# Designing a minibinder against an OmpA-like domain

The target is an OmpA-like domain-containing protein from Rhodocyclales.

Target sequence: MGRIQLDQLANRIRELNLNVVLAVGHTDRLGSNAYNQRLSERRVAAVKSYLVSQGVEAGRIYTEGRGESQPLTGTACDAIVNRAELIACLQPDRRVEVIALR

Starting binder: MDEFDDLEVVFRSASGATAQLKVLDGDRSHVRARVIQERDGRRRVTERTFRNPNSEERFLQALRFFLEALRRQ

Predicted structure:
Amino acid sequence: MGRIQLDQLANRIRELNLNVVLAVGHTDRLGSNAYNQRLSERRVAAVKSYLVSQGVEAGRIYTEGRGESQPLTGTACDAIVNRAELIACLQPDRRVEVIALR
Amino acid sequence: MDEFDDLEVVFRSASGATAQLKVLDGDRSHVRARVIQERDGRRRVTERTFRNPNSEERFLQALRFFLEALRRQ
């Protein structure tokens, strides 16, 4: 496994030779704004740390947490009363977007 | 809910290629990750199951799988 990991690292460096990477973290609307902001920041920090371990240069990775401010679901889940169903409906908002700039 | 459970990763490139990692949680001890890749109208779906009680490590395993799938596109 060590040789395969070393070969994969070299290939990952070549494949991830991106000029700039932006990672944007998001949450659903459940929870406080302050809690969601920190959660989104922790999510993108974990993604950045992993990308660096895979050969992406840290100086080329920018992260931003946006908490609940940019939902994909809009108002689609507003009529749902059951808590578990609401959490499942809001799943698309719980995301990290990784964007290669340039 | 754990900060890394039910989390989706969406990759977009400057050339317009997209890929999505959807971590599908059917069992808290097992997580099914699905990578959906679209380029030039062609769609490719690959899947792998991870078993790890630590949710952050499952997410990182799924992210590694995602990066490996992107290399093969």

All structures and binding effects described here are predicted by computation, not measured in the laboratory.

## 1. Val23→Met

Replacing the binder's Val23 with Met is predicted to improve binding. Neither side chain at this second-strand position makes steady contact with the target, and binder Leu7 loses its contact with target Arg94, so the contacts do not explain the gain. This design becomes the current lead.

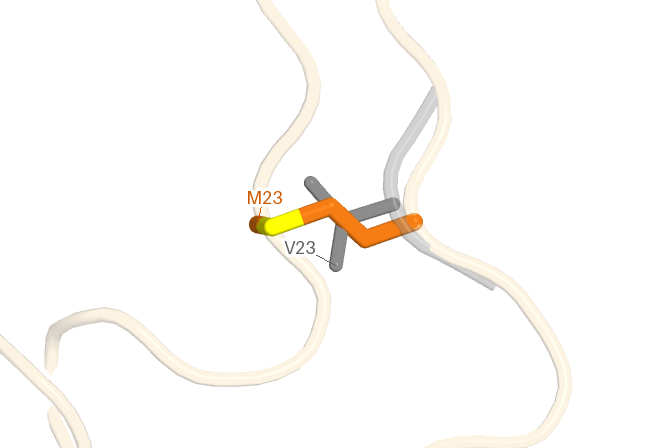
Val23→Met with no target residue close enough to draw; close-ups show old side chains in gray, new ones in orange and target residues in blue. The close-ups each come from a single predicted structure, whose polar contacts are dashed; the text goes by what most predictions agree on, which may be fewer bonds.

## 2. Val10→Ile and Thr46→Ser

This pair is predicted to be neutral. In the binder's first strand, Ile10 keeps valine's backbone hydrogen bonds with target Val96 and Val98 and its contact with Glu97, while also reaching Arg95. Binder position 46 stays away from the interface. Neither replacement is kept.

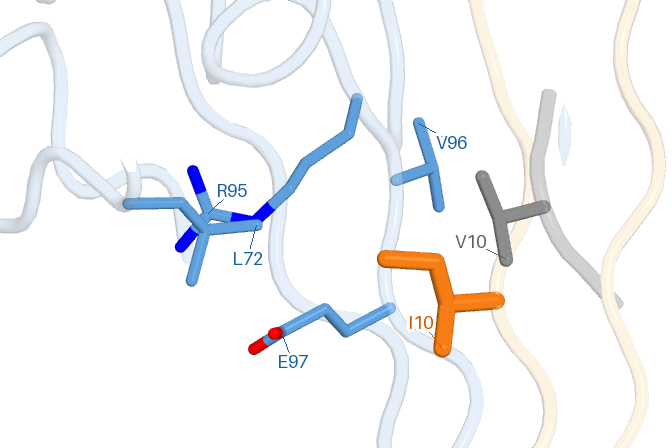
Val10→Ile with target Leu72, Arg95, Val96 and Glu97.

## 3. Asp6→Tyr

Tyrosine here is expected to hurt binding severely. Asp6, in the binder's N-terminal loop, forms a salt bridge with target Arg94 and a backbone hydrogen bond to Gln91. Tyrosine keeps that hydrogen bond and leans against Gln91, but the salt bridge goes and the binder shifts, suggesting that the ring is hard to accommodate. Asp6 stays.

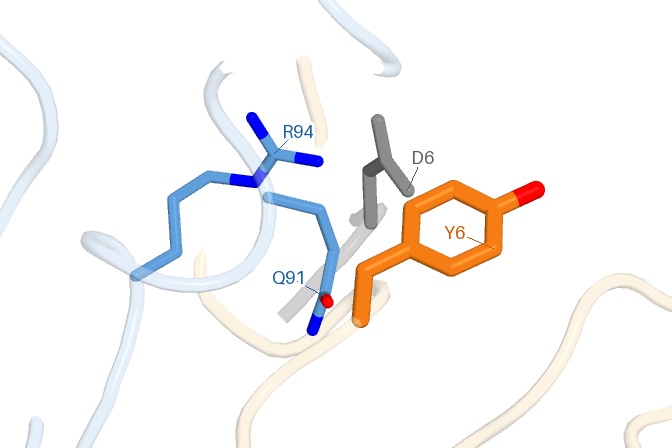
Asp6→Tyr with target Gln91 and Arg94.

## 4. Phe4→Asp and Leu63→Trp

Together these are predicted to be strongly deleterious, and the binder can no longer be placed reliably. In the current lead, loop residue Phe4 rests against target Ala46, and helical Leu63 meets target Val47 and Tyr50. Either a charge or extra bulk could upset this hydrophobic surface, but the design cannot separate them. Both are dropped.

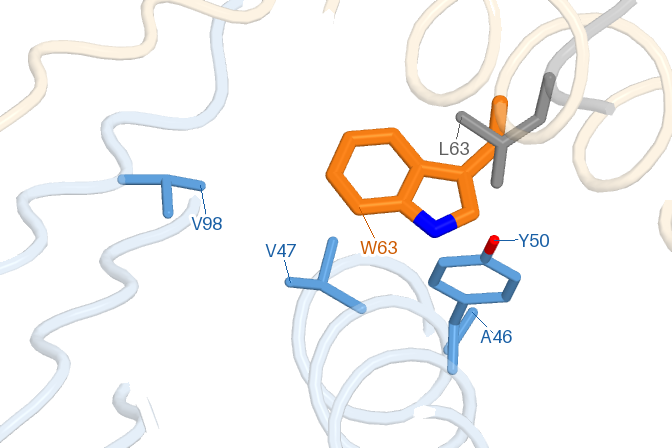
Leu63→Trp with target Ala46, Val47, Tyr50 and Val98.

## 5. Phe4→Asn and Arg12→Gln

These replacements are predicted to impair binding greatly, again leaving the binder's placement uncertain. Binder Arg12 pairs with target Val98 and Ala100 through its backbone, which glutamine could also do. That makes the lost Phe4 ring the likelier cause, though it is not isolated here. The current lead stands.

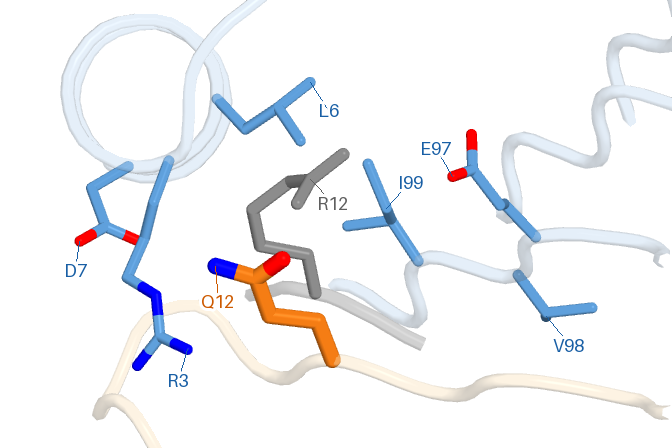
Binder Arg12→Gln with target Arg3, Leu6, Asp7, Glu97, Val98 and Ile99.

## 6. Leu67→Phe

A large improvement in binding is predicted for this replacement in the binder's helix. Both side chains contact target Tyr50 and Leu51, but the broader aromatic ring probably covers them more fully. Elsewhere, binder Asp6 gains a backbone hydrogen bond to target Arg94, and binder Arg71 reaches target Arg12. Phe67 joins the current lead.

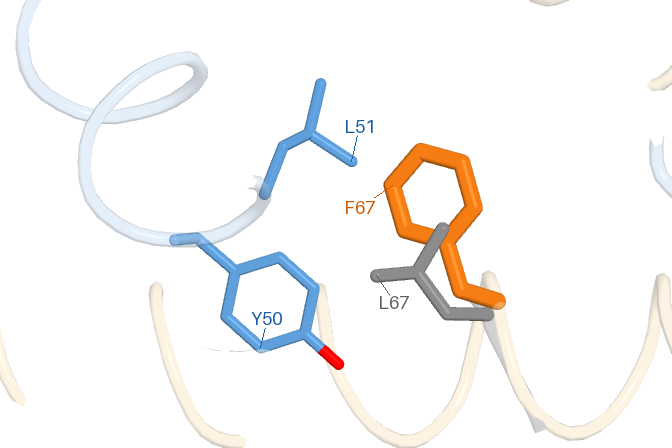
Leu67→Phe with target Tyr50 and Leu51, the old binder superimposed on the new pose.

## 7. Val9→Met and Ala14→Ser

This combination is expected to hurt binding. Binder Val9 only grazes the target, whereas methionine reaches target Val47 and Val96. Ser14 keeps alanine's backbone bond with target Ala100 and trades contact with Arg102 for a hydrogen bond to its backbone.

The binder gains salt bridges to target Glu97 and Glu15, but its Phe59 and Leu63 lose target Val47, and its Asp6 loses the backbone bond to Arg94. Met9 may be crowding out the helix, although neither replacement is tested alone. Both are discarded.

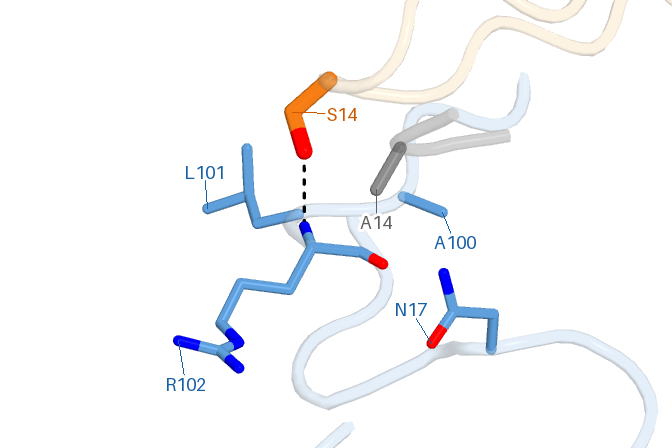
Ala14→Ser with target Asn17, Ala100, Leu101 and Arg102.

## 8. Glu3→Asp and Glu8→Asp

Shortening these two binder residues is predicted to be beneficial. Asp3 has less close contact with target Arg42 but retains that salt bridge, the Leu39 contact and the backbone bond to Arg43. Asp8 still pairs with target Arg94 and Val96, and now hydrogen-bonds to Gln91, which glutamate merely touched. That bond may contribute, but the credit cannot be divided. Both enter the current lead.

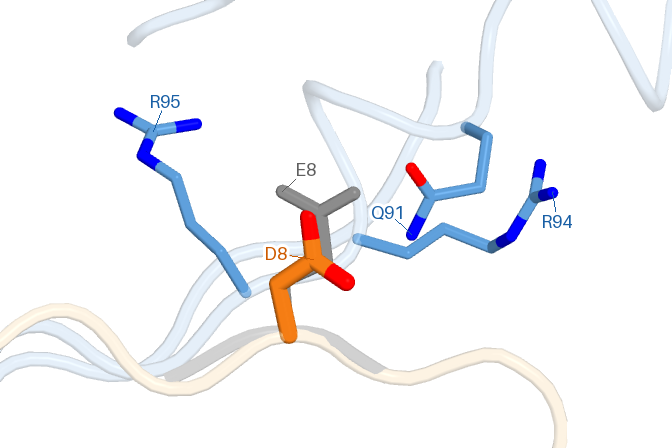
Glu8→Asp with target Gln91, Arg94 and Arg95.

## 9. Ser55→Glu

The prediction for this replacement is neutral. Neither residue at this position in the binder's helix steadily touches the target, so the charge has no evident partner there. Binder Phe59 picks up target Ala46, to no apparent benefit. Ser55 is retained.

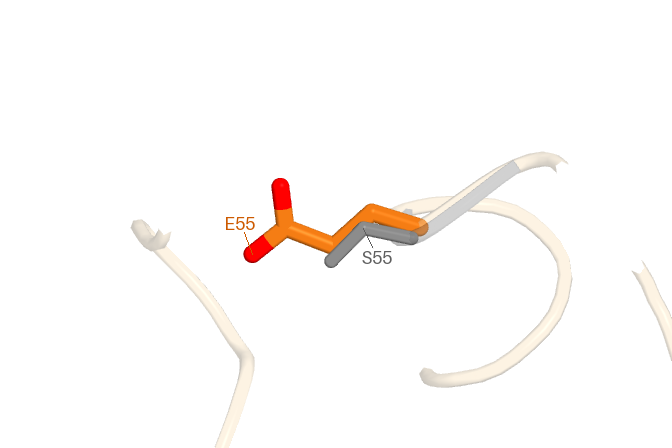
Ser55→Glu, with no target residue near enough to draw.

## 10. Asp6→Asn

Asparagine is expected neither to help nor to hurt. It keeps the backbone bond to target Arg94 but loses the salt bridge and the bond to Gln91. Binder Leu7 and Met23 form backbone bonds to Gln91 instead, while Leu7 gives up several other contacts. The charge seems dispensable, so tyrosine's problem in design 3 was more likely bulk. Asp6 remains.

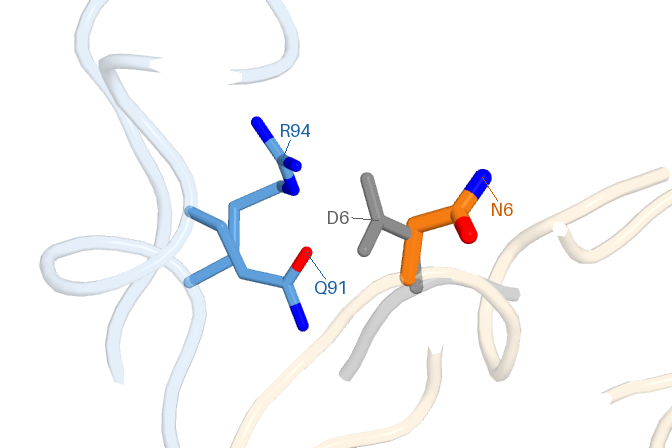
Asp6→Asn with target Gln91 and Arg94.

## 11. Phe67→Leu

Restoring leucine is predicted to impair binding. It still meets target Tyr50 and Leu51, but binder Asp6 loses the backbone bond to target Arg94 that arrived with phenylalanine. This mirrors design 6 and suggests that the ring helps seat the whole binder. Phe67 is kept.

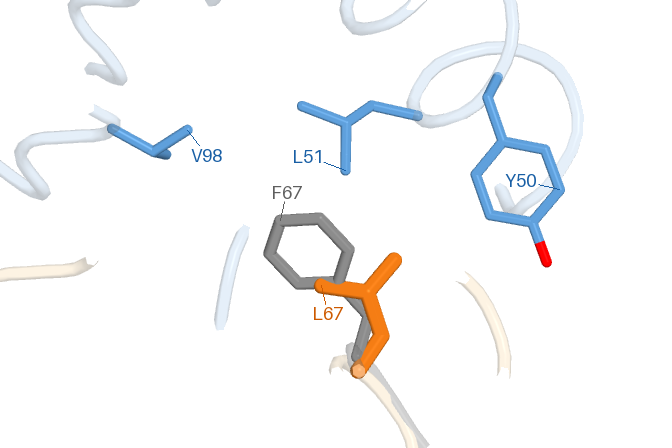
Phe67→Leu with target Tyr50, Leu51 and Val98.

## 12. Asp6→Asn and Val10→Thr

Binding is predicted to be essentially unchanged. Asn6 again gives up the salt bridge, this time keeping backbone bonds to both target Gln91 and Arg94, while binder Asp8 loses its bond to Gln91. Thr10, β-branched like valine and isoleucine, preserves the pairing with target Val96 and Val98. The current lead is unchanged.

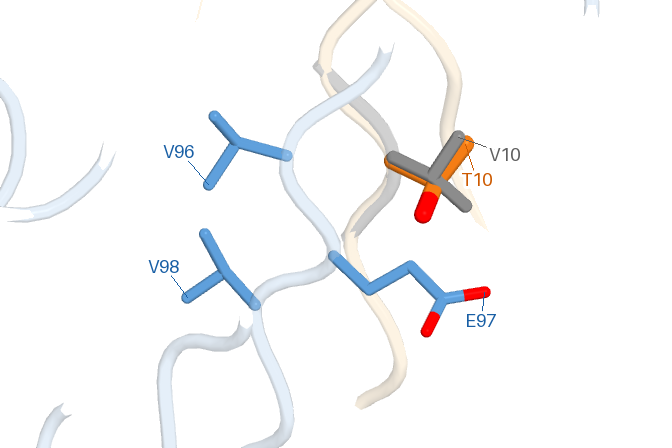
Val10→Thr with target Val96, Glu97 and Val98.

## 13. Phe4→Leu

On its own, this replacement is predicted to be strongly deleterious. Phenylalanine lies against target Arg43 and Ala46, whereas leucine makes no lasting contact. Binder Asp3, Asp6 and Asp8 also lose hydrogen bonds to target Arg43, Arg94 and Gln91, respectively. The ring appears to anchor the loop in a way that a smaller hydrophobic group cannot, consistent with designs 4 and 5. Phe4 stays.

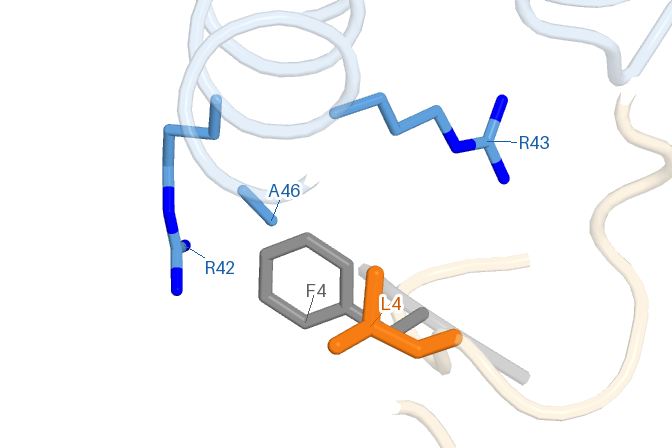
Phe4→Leu with target Arg42, Arg43 and Ala46.

## 14. Ser13→Gln

Glutamine at the end of the binder's first strand is expected to hurt binding. Serine just brushes target Ala100, and glutamine adds only glancing contacts with Leu16 and Asn17. The longer side chain may fit awkwardly, but the contacts offer no clear explanation. It is not adopted.

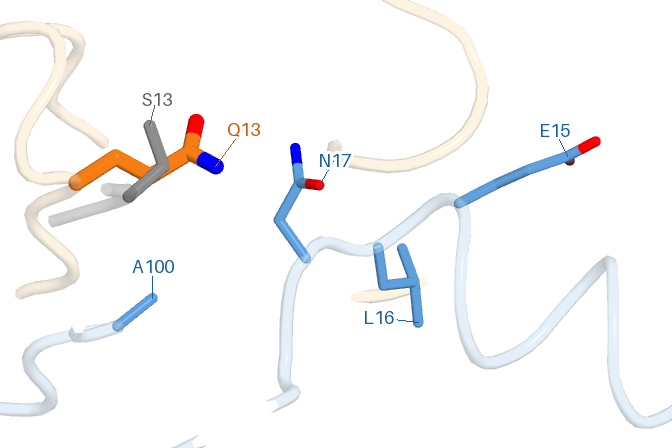
Ser13→Gln with target Glu15, Leu16, Asn17 and Ala100.

## 15. Ser13→Asp

Aspartate at the same position is predicted to be neutral. Like serine, it only skims target Ala100, suggesting that a short side chain is tolerated here even when charged. The current lead keeps Ser13.

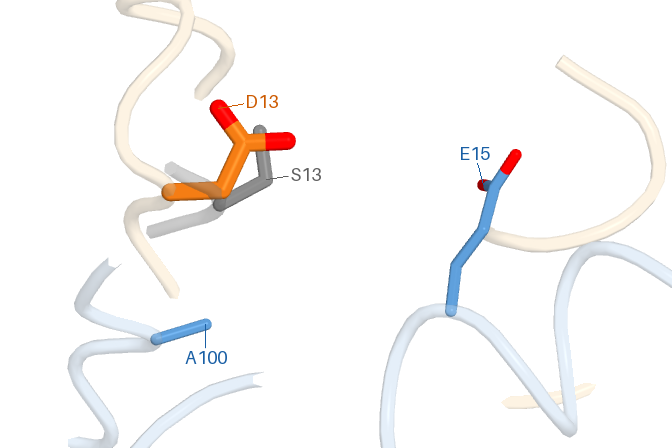
Ser13→Asp with target Glu15 and Ala100.

## 16. Arg12→His

Replacing the binder's Arg12 with histidine is expected to make little difference to binding. The backbone bonds with target Val98 and Ala100 persist, and the ring adds a contact with Ile99. This position seems to work mainly through its backbone. The replacement is not carried forward.

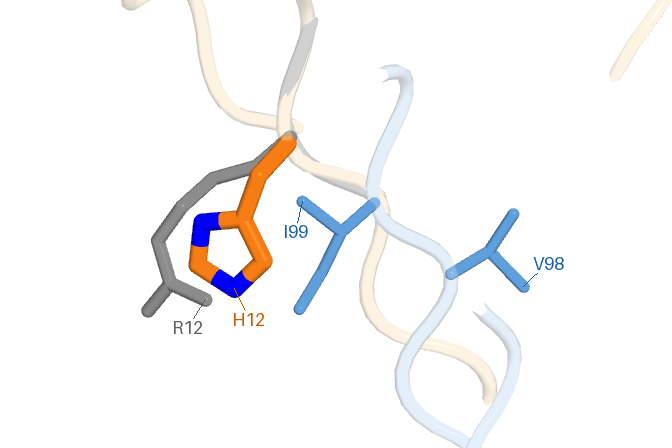
Binder Arg12→His with target Val98 and Ile99.

## What the target wants from a binder

The best design overall is design 8, carrying Glu3→Asp, Glu8→Asp, Val23→Met and Leu67→Phe. It has a confidently modelled interface and is predicted to bind far better than the starting binder.

Final binder: MDDFDDLDVVFRSASGATAQLKMLDGDRSHVRARVIQERDGRRRVTERTFRNPNSEERFLQALRFFFEALRRQ

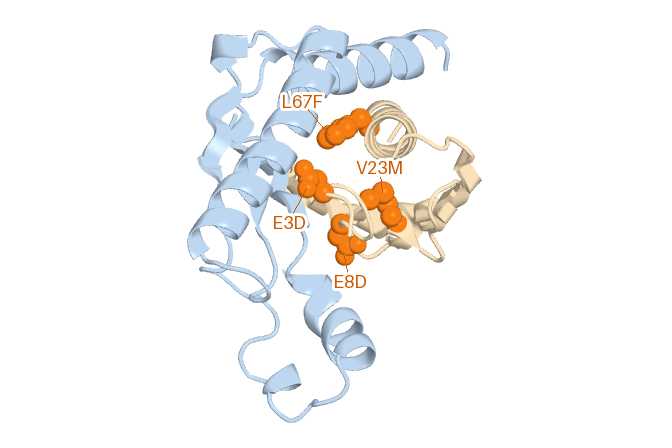
The final complex, with the target in pale blue, the binder in pale orange and side chains that differ from the start as orange spheres.

The predictions favor a binder strand paired with the target from Arg94 to Ala100, through backbone bonds at binder positions 8, 10, 12 and 14. Side chains have some latitude: Val, Ile or Thr at 10, Arg or His at 12, and a short residue at the neighboring position 13.

They also favor two aromatic anchors, Phe4 against target Arg43 and Ala46, and Phe67 against target Tyr50 and Leu51. Binder Leu7, Phe11, Phe59 and Leu63 supply further hydrophobic contact. Aspartates at binder positions 3 and 8, tested only together, suit target Arg42 and Gln91, while position 6 accepts Asp or Asn. Met23 is favored for reasons the contacts leave open.

The changes to avoid, by these predictions, are losing either anchoring ring, putting a bulky residue at position 6 or glutamine at 13, and combining Met9 with Ser14.